The binder covers a largely hydrophobic surface on a DUF177 domain-containing protein from Bacteriovoracales, made mostly of loops and edged by acidic residues. The structures and the gains, losses and ties described here were all computed, not measured.

Target: MQTVQNPELKLAAIVNISDFTDVPSEYELNSNDNQWVREILGEIEGDFFDDELPKGEGLITANLSIKRLVNNIYGEHIVVRAHAHAKYYAACVRCLEAAPQEADAEFQVAFINSRFEKDPEYGEISHILADGEEAELYFHEKGKANIKELLHEQIYMSLDPLPLHDEECKGLCPQCGVNLNKESCGHGNAAQ

Starting nanobody: QVQLQESGGGLVQAGGSLRLSCAASGSISSYLLSGWYRQAPGKQRELVAAIARSGITGYANSVKGRFTISRDNAANTVYLQMNSLKPEDTAVYYCNVKGRDPSGDPYQYWGQGTQVTVSS

Predicted structure:
């Protein structure tokens, strides 16, 4: 029976890859305890919801496993395996009411030296083989890897760009603008 | 009061392309959502594509990969690039903007519509 090491609850937004080894370091982060994770949540809600209106509370949680490898091709690099879950509010695209949303991002990435970004072989590819598995390609600058940028990008790719508060949302009347989920106006069917 | 003017519709063969434009009389960057709807004969008006104030875009499943929405804030114009058109894309296309007033009440504005007809 193997024991599971307790995950660290904090991680810097930008890490030094030299701080990791070939033994995975485990992290369990949330937006309440990590300011840079909270900043990602704030950006999501600012993008999808009017900041001046009341909404419920959102939450981002993320589990990350980070290890450092060295090989003949990439030199020193880190591999990040992660799952992130976001709870947030967005304006319903049909009626603009608050719509609670959830999203999951599951990803594996490798941060290799940024000198490869300008290399024709690597500058236009999206994935490489790292740690025996396919990993999405990211870059570290002189050993600095931006974990905030990674999490931000991966969560954003998982978001529903057309959120609805209800799949049966009736929308706003095209003629008079009333919210047809709350009232009727007799002008016909709303836009879906 | 905002006026929206669509242009760029017309008749095109299947597989062809069209680019729709929606010029707004006011600042289009201030709306929470800007987008394109379409209405085919006998059907309800449906959302095709939207672009949020932030620039995040979304598409109906039926047009993903073929249509691209974009916005030029300096020109107060929203565009819909429609590629690989199919006969089922035939409809009147409407520009729409949505927002909330200071009281928190939703509002929206519609353009007059532009006809897109895709022949087989």
């Amino acid at each position: 029976m193997q024991t599971v090491q307790n995950p660290e609850l904090k991680l810097a937004a930008i890490v030094n890859i030299s701080d990791f080894t070939d033994v995975p370091s485990e992290y369990e982060l949330n937006s309440n305890d990590n300011q840079w994770v909270r900043e990602i949540l704030g950006e999501i809600e600012g993008d999808f919801f009017d900041d001046e209106l009341p909404k419920g509370e959102g939450l981002i949680t993320a589990n990350l496993s980070i290890k450092r490898l060295v090989n003949n091709i990439y030199g020193e690099h880190i591999v990040v395996r992660a799952h992130a879950h976001a709870k947030y509010y967005a304006a319903c695209v049909r009626c603009l009411e608050a719509a609670p949303q959830e999203a999951d991002a599951e990803f594996q990435v490798a941060f290799i030296n940024s000198r490869f970004e300008k290399d024709p072989e690597y500058g236009e590819i999206s994935h490489i083989l790292a740690d025996g598995e396919e990993a999405e390609l990211y870059f570290h600058e002189k050993g600095k890897a931006n974990i905030k940028e990674l999490l931000h990008e991966q969560i954003y790719m998982s978001l529903d760009p057309l959120p609805l508060h209800d799949e049966e949302c009736k929308g706003l009347c095209p003629q008079c603008g009333v919210n047809l989920n709350k009232e009727s106006c007799g002008h016909g069917n709303a836009a879906q | 009061q905002v006026q929206l003017q669509e242009s760029g519709g017309g008749l095109v063969q299947a597989g062809g392309s069209l680019r729709l434009s929606c010029a707004a009389s006011g600042s289009i960057s201030s709306y929470l959502l800007s987008g394109w709807y379409r209405q085919a004969p006998g059907k309800q008006r449906e959302l095709v594509a939207a672009i949020a104030r932030s620039g995040i875009t979304g598409y109906a499943n039926s047009v993903k990969g073929r249509f691209t929405i974009s916005r030029d804030n300096a020109a107060n114009t929203v565009y819909l690039q429609m590629n690989s058109l199919k006969p089922e894309d035939t409809a009147v296309y409407y520009c729409n903007v949505k927002g909330r007033d200071p009281s928190g009440d939703p509002y929206q504005y519609w353009g007059q519509g532009t006809q897109v007809t895709v022949s087989s």

Residues are numbered sequentially along each chain, without an antibody numbering scheme.

## Design 1: positions 58 and 59

Asparagine replaced Gly58 and aspartate replaced Tyr59 in CDR2, where both had grazed target Leu162. The binder was predicted to grip far more loosely than the starting design. No reliable pose emerged, but polar groups may have suited this hydrophobic patch poorly.

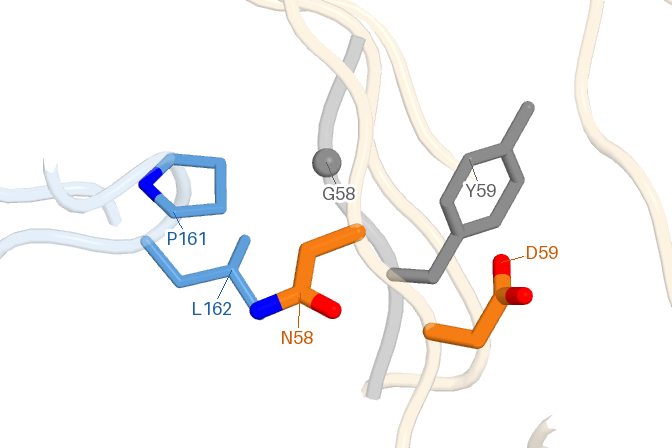
Asparagine at 58 and aspartate at 59 near target Pro161 and Leu162, with old side chains gray, new ones orange and target residues blue. Dashes in these pictures mark polar contacts in a single prediction; a bond that most other predictions lack is treated as absent in the text.

## Design 2: positions 32 and 100

Asparagine replaced CDR1's Leu32, which had brushed target Asp50, Ala91 and Leu96. Tryptophan replaced CDR3's Arg100, which had packed against target Leu53 and Leu96 and hydrogen-bonded to the latter's backbone. Predicted binding was greatly weakened. Without a dependable pose, the cause remained unclear.

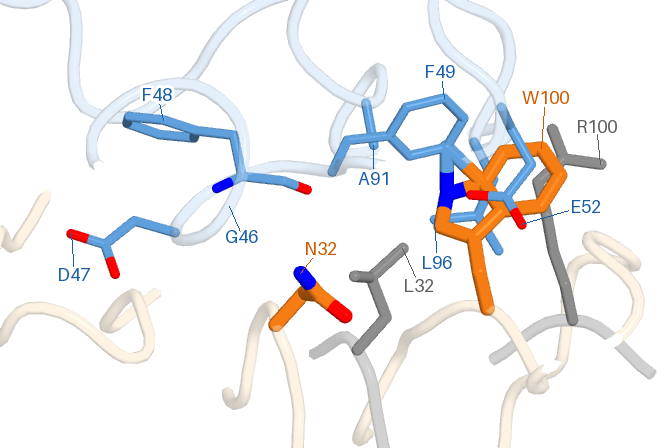
Tryptophan at 100 and asparagine at 32, with target Phe48, Phe49 and Leu96.

## Design 3: positions 58, 99 and 100

This design had aspartate in place of Gly58, histidine in place of Gly99 and glycine in place of Arg100. Gly99 had lightly touched target Leu96, Arg100's partner. Computed binding was judged far worse than that of the best design so far. The pose was uncertain, though removing the side chain at 100 plausibly cost packing.

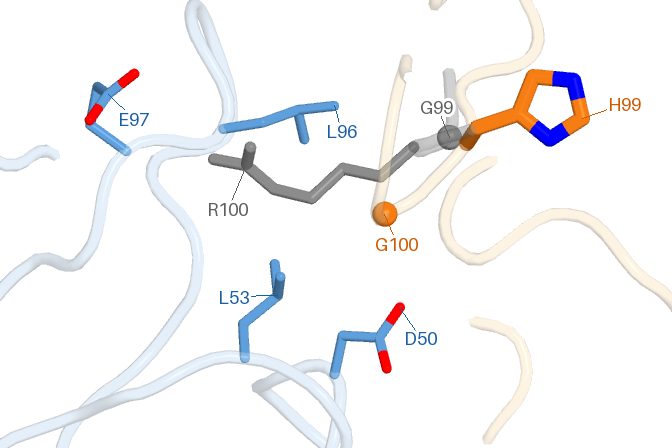
Glycine at 100 and histidine at 99, overlaid on the earlier pose near target Leu53 and Leu96.

## Design 4: positions 56, 98 and 106

Asparagine replaced Ile56, which had rested against target Asp47, Phe48, Tyr156 and Pro161. Tyrosine replaced Lys98 and leucine replaced Pro106, both packed against target Leu96. The combination was predicted to be highly detrimental. No pose was convincing, and losing isoleucine's hydrophobic contact was one possible cause.

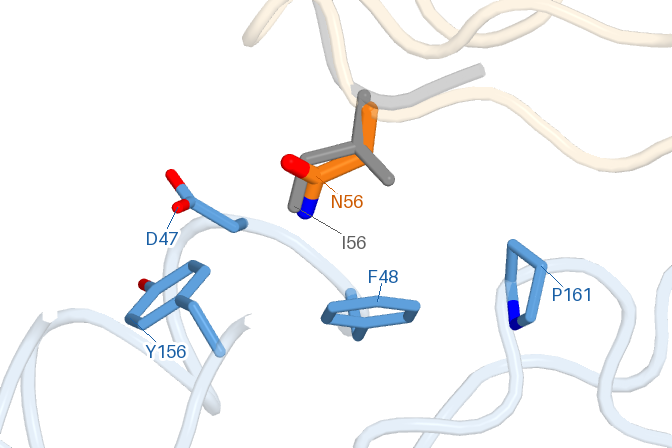
Asparagine at 56, overlaid on the earlier pose among target Asp47, Phe48, Tyr156 and Pro161.

## Design 5: positions 98, 100 and 106

Glutamine replaced Lys98, tyrosine replaced Arg100 and isoleucine replaced Pro106, changing three CDR3 residues that had surrounded target Leu96. The binder was expected to be far looser than the best design so far. It could not be placed reliably, so no single edit could be blamed.

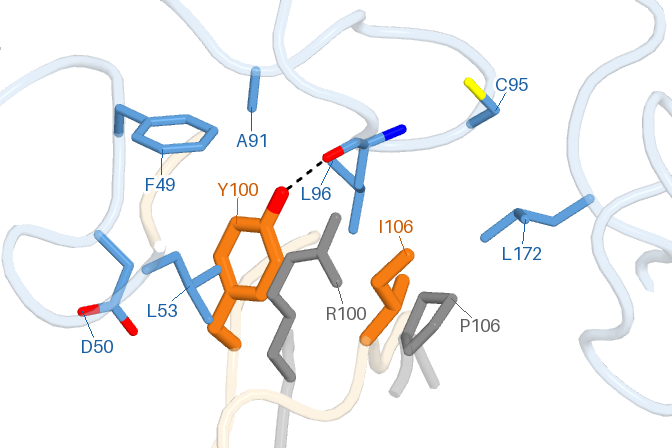
Tyrosine at 100 and isoleucine at 106, with target Leu53, Leu96 and Leu172.

## Design 6: positions 54, 58 and 107

Aspartate replaced Ser54, which had lain against target Asp47. Tyrosine replaced Gly58, and phenylalanine replaced Tyr107, which had skimmed target Leu96. The complex was predicted to form less readily. Its pose was doubtful, but repulsion between the neighboring aspartates may have contributed.

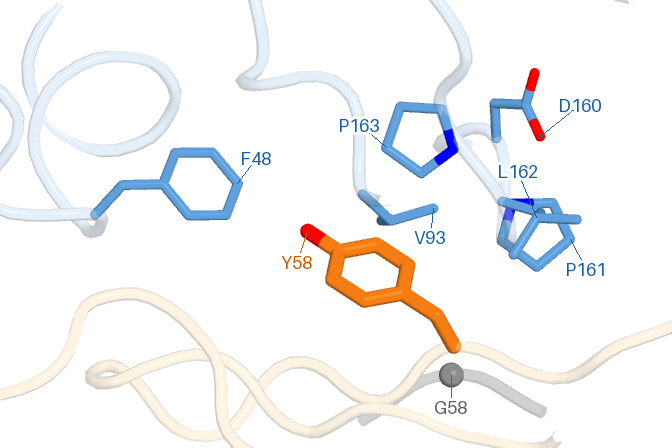
Tyrosine at 58 beside target Pro161, Leu162 and Pro163.

## Design 7: positions 32, 50 and 106

Glutamine replaced Leu32, valine replaced Ala50 and alanine replaced Pro106. Ala50 had grazed target Leu162, while Pro106 had packed against target Leu96 and Leu172. The binder was predicted to grip more tightly, and all three edits were carried forward.

Gln32 hydrogen-bonded to target Asp51, Val50 lightly touched target Val93, Pro161 and Leu162, and Ala106 kept proline's contacts. The binder's Leu33 also reached target Leu96. A polar partner for the acidic edge and fuller packing probably helped, though no edit was tested alone.

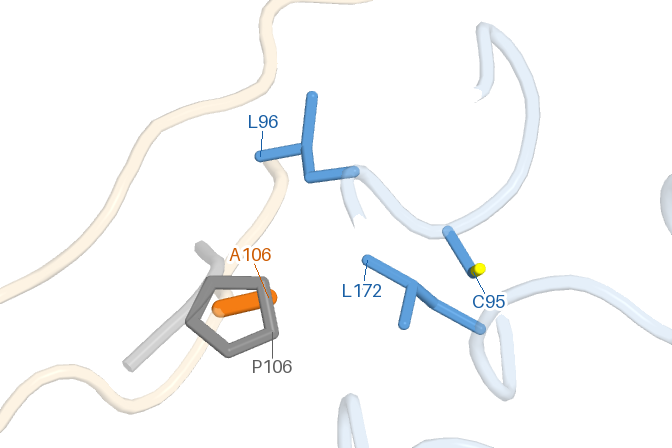
Alanine at 106 beside target Cys95, Leu96 and Leu172.

## Design 8: positions 54 and 58

Glycine replaced Ser54, now hydrogen-bonded to the backbone of target Asp47, and valine replaced Gly58, at the fringe of target Pro161 and Leu162. Modelled binding was greatly weakened.

Gly54 kept a backbone hydrogen bond, and Val58 packed against target Pro161, Leu162 and Pro163. However, the binder's Gln108 lost its hydrogen bond to target Cys173, and its Trp110 left target Pro174. Added bulk at 58 may have shifted the whole binder.

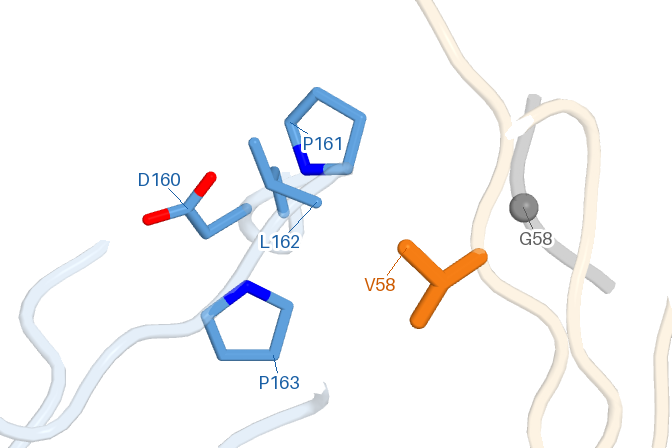
Valine at 58 against target Pro161, Leu162 and Pro163.

## Design 9: positions 53 and 54

Tyrosine replaced Arg53, which had formed a salt bridge with target Asp50, and lysine replaced Ser54, the partner of target Asp47. Predicted binding was judged worse. Tyr53 found no lasting contact, while Lys54 lay against target Gly46 and Asp47 without serine's hydrogen bond. Losing both polar links was the likely cost.

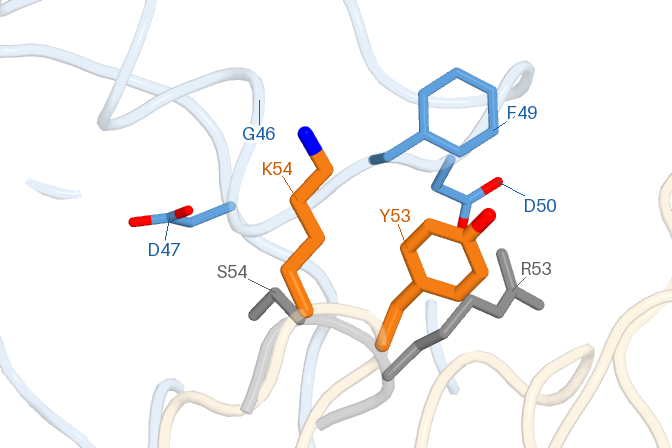
Lysine at 54 and tyrosine at 53 near target Gly46, Asp47 and Asp50.

## Design 10: positions 58 and 100

Serine replaced Gly58 and leucine replaced Arg100, which by now formed salt bridges with target Asp51 and Glu97 besides engaging Leu96. The pair was predicted to be strongly detrimental. No trustworthy pose remained to separate crowding at 58 from lost contacts at 100.

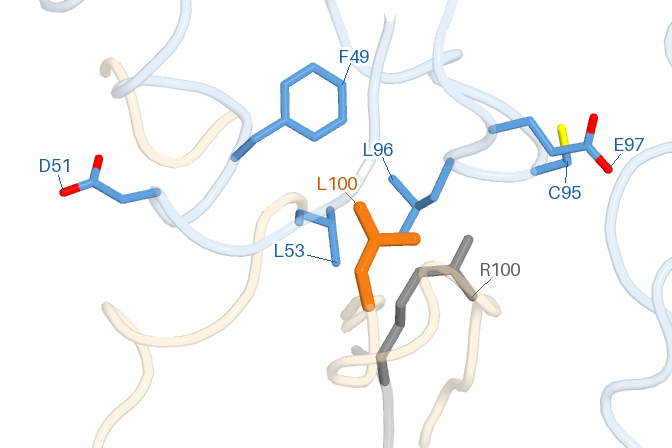
Leucine at 100 near target Asp51, Leu96 and Glu97.

## Design 11: positions 33 and 99

Valine replaced Leu33, which had spanned target Val93 and Leu96, and asparagine replaced Gly99, which had brushed Leu96. The binder was expected to be looser than the best design so far. Val33 reached only target Val93, and Asn99 added no firm contact. The shorter side chain at 33 probably cost more than new packing by the binder's Val50 and Ile56 recovered.

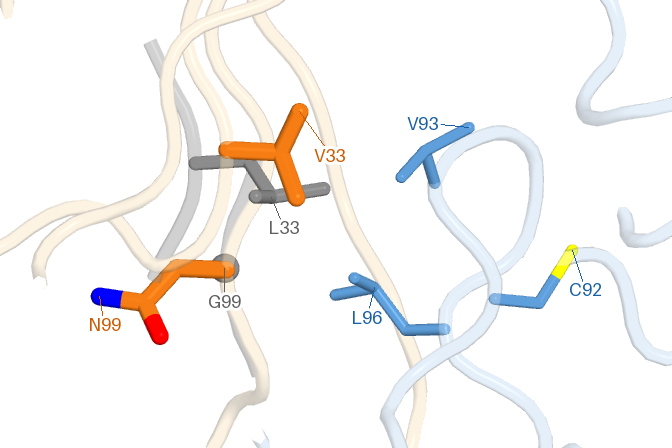
Valine at 33 and asparagine at 99, with target Val93 and Leu96.

## Design 12: positions 52 and 105

Tryptophan replaced CDR2's Ala52, which had only grazed target Asp47, and glycine replaced CDR3's Asp105, which had no stable contact. The complex was predicted to form more readily, and both edits were kept.

Trp52 packed among target Phe48, Ala91, Val93 and Pro163 and hydrogen-bonded to the backbone of Pro161. The binder's Val50 settled against target Leu162. The large ring probably filled vacant hydrophobic space, although Gly105, still out of contact, may have helped by removing a negative charge.

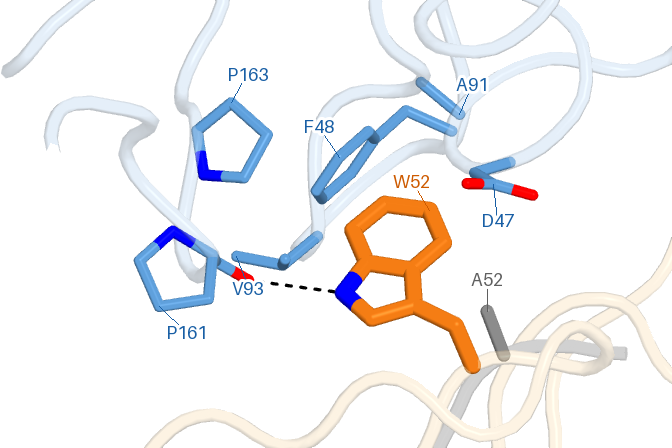
Tryptophan at 52 among target Phe48, Ala91, Val93, Pro161 and Pro163.

## Design 13: positions 104 and 106

Isoleucine replaced both Gly104, which had skimmed target Leu53, and Ala106, which had sat against target Leu96 and Leu172. The predicted grip was about the same, and neither edit was kept. Ile104 made no lasting contact. Ile106 added packing against target Glu97, but the binder's Arg100 lost its Glu97 salt bridge and Leu96 packing, perhaps cancelling the gain.

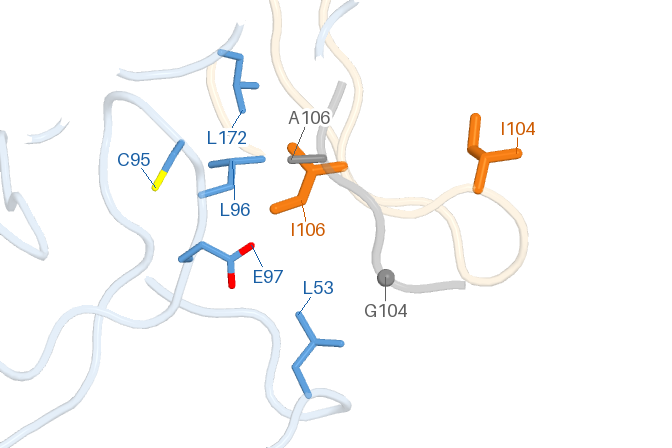
Isoleucines at 104 and 106, with target Leu53, Leu96, Glu97 and Leu172.

## Design 14: positions 59 and 100

Isoleucine replaced Tyr59, at the edge of target Leu162. Tyrosine replaced Arg100, which had engaged target Leu53, Leu96 and Glu97. Predicted binding improved, and both edits were carried forward.

Ile59 remained peripheral. Tyr100 gave up the salt bridge but packed against target Asp50, Leu53 and Leu96 and kept the hydrogen bond to Leu96's backbone. The binder's Gln32 also gained packing on Leu96. The ring seemed to suit this patch, so its poor showing in design 5 may have reflected the companion edits or the earlier background.

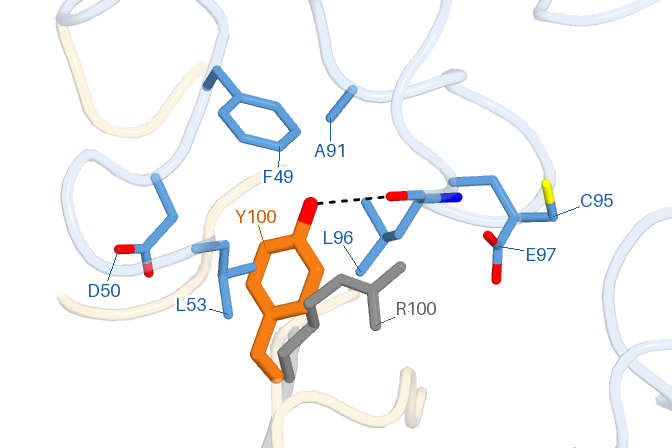
Tyrosine at 100 beside target Asp50, Leu53 and Leu96.

## Design 15: positions 32 and 99

Asparagine replaced Gln32, which had packed against target Phe49 and Leu96 and hydrogen-bonded to Phe48's backbone. Leucine replaced Gly99, next to target Leu96. Computed binding was judged worse.

Asn32 bonded to target Asp50 instead, and Leu99 hardly touched the target. The binder's Leu33 and Tyr100 lost, respectively, packing and a hydrogen bond with target Leu96. Shorter reach at 32 or bulk at 99 may have unsettled this cluster.

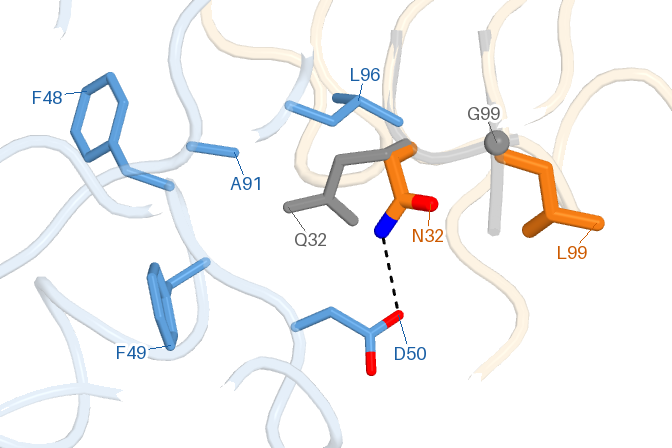
Asparagine at 32 and leucine at 99, with target Phe48, Asp50 and Leu96.

## Design 16: positions 33, 107 and 108

Phenylalanine replaced both Leu33, packed against target Val93 and Leu96, and Tyr107, which had grazed target Leu172. Asparagine replaced Gln108, which had hydrogen-bonded to the backbones of target Leu172 and Cys173. The set was predicted to be highly detrimental.

Phe33 retained only target Val93, Phe107 stayed peripheral, and Asn108 lost both hydrogen bonds, probably for lack of length. The binder's Gln32, Trp52 and Ser54 also lost contacts, suggesting a wider shift.

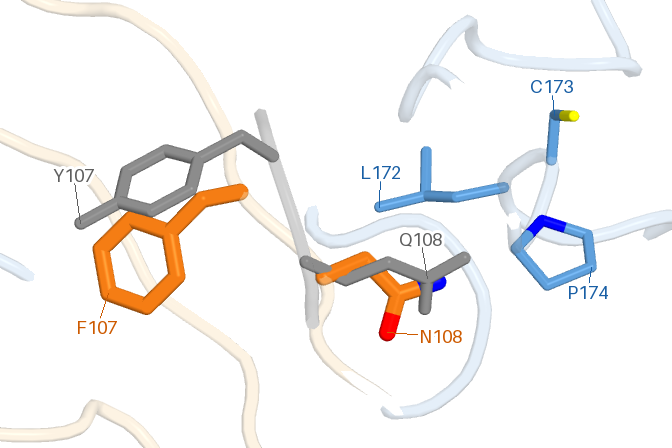
Asparagine at 108 and phenylalanine at 107 near target Leu172, Cys173 and Pro174.

## What this target wants

Design 14 was the best overall, with a confidently modelled interface and far better predicted binding than the start. It carried Gln32, Val50, Trp52, Ile59, Tyr100, Gly105 and Ala106.

Final nanobody: QVQLQESGGGLVQAGGSLRLSCAASGSISSYQLSGWYRQAPGKQRELVAVIWRSGITGIANSVKGRFTISRDNAANTVYLQMNSLKPEDTAVYYCNVKGYDPSGGAYQYWGQGTQVTVSS

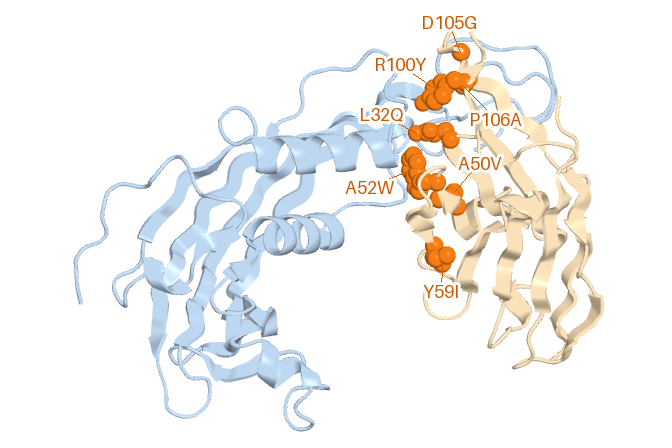
The final complex, with the target pale blue, the binder pale orange and changed side chains as orange spheres.

The predictions favor surrounding target Leu96 with the binder's Gln32, Leu33, Lys98, Tyr100 and Ala106, although isoleucine appeared tolerable at 106. They favor a large aromatic at binder position 52, between target Phe48, Val93 and Pro163, flanked by aliphatic Val50 and Ile56. At the edges, they favor the binder's Ser54 and Gln108 bonding to target backbone, and its Trp110 against target Pro174.

They argue against replacing Gly58 or Gly99, changing Leu33, shortening either glutamine to asparagine, or giving up Arg53 and Ser54 beside the acidic edge. Every edit came with others, so these preferences remain inferences.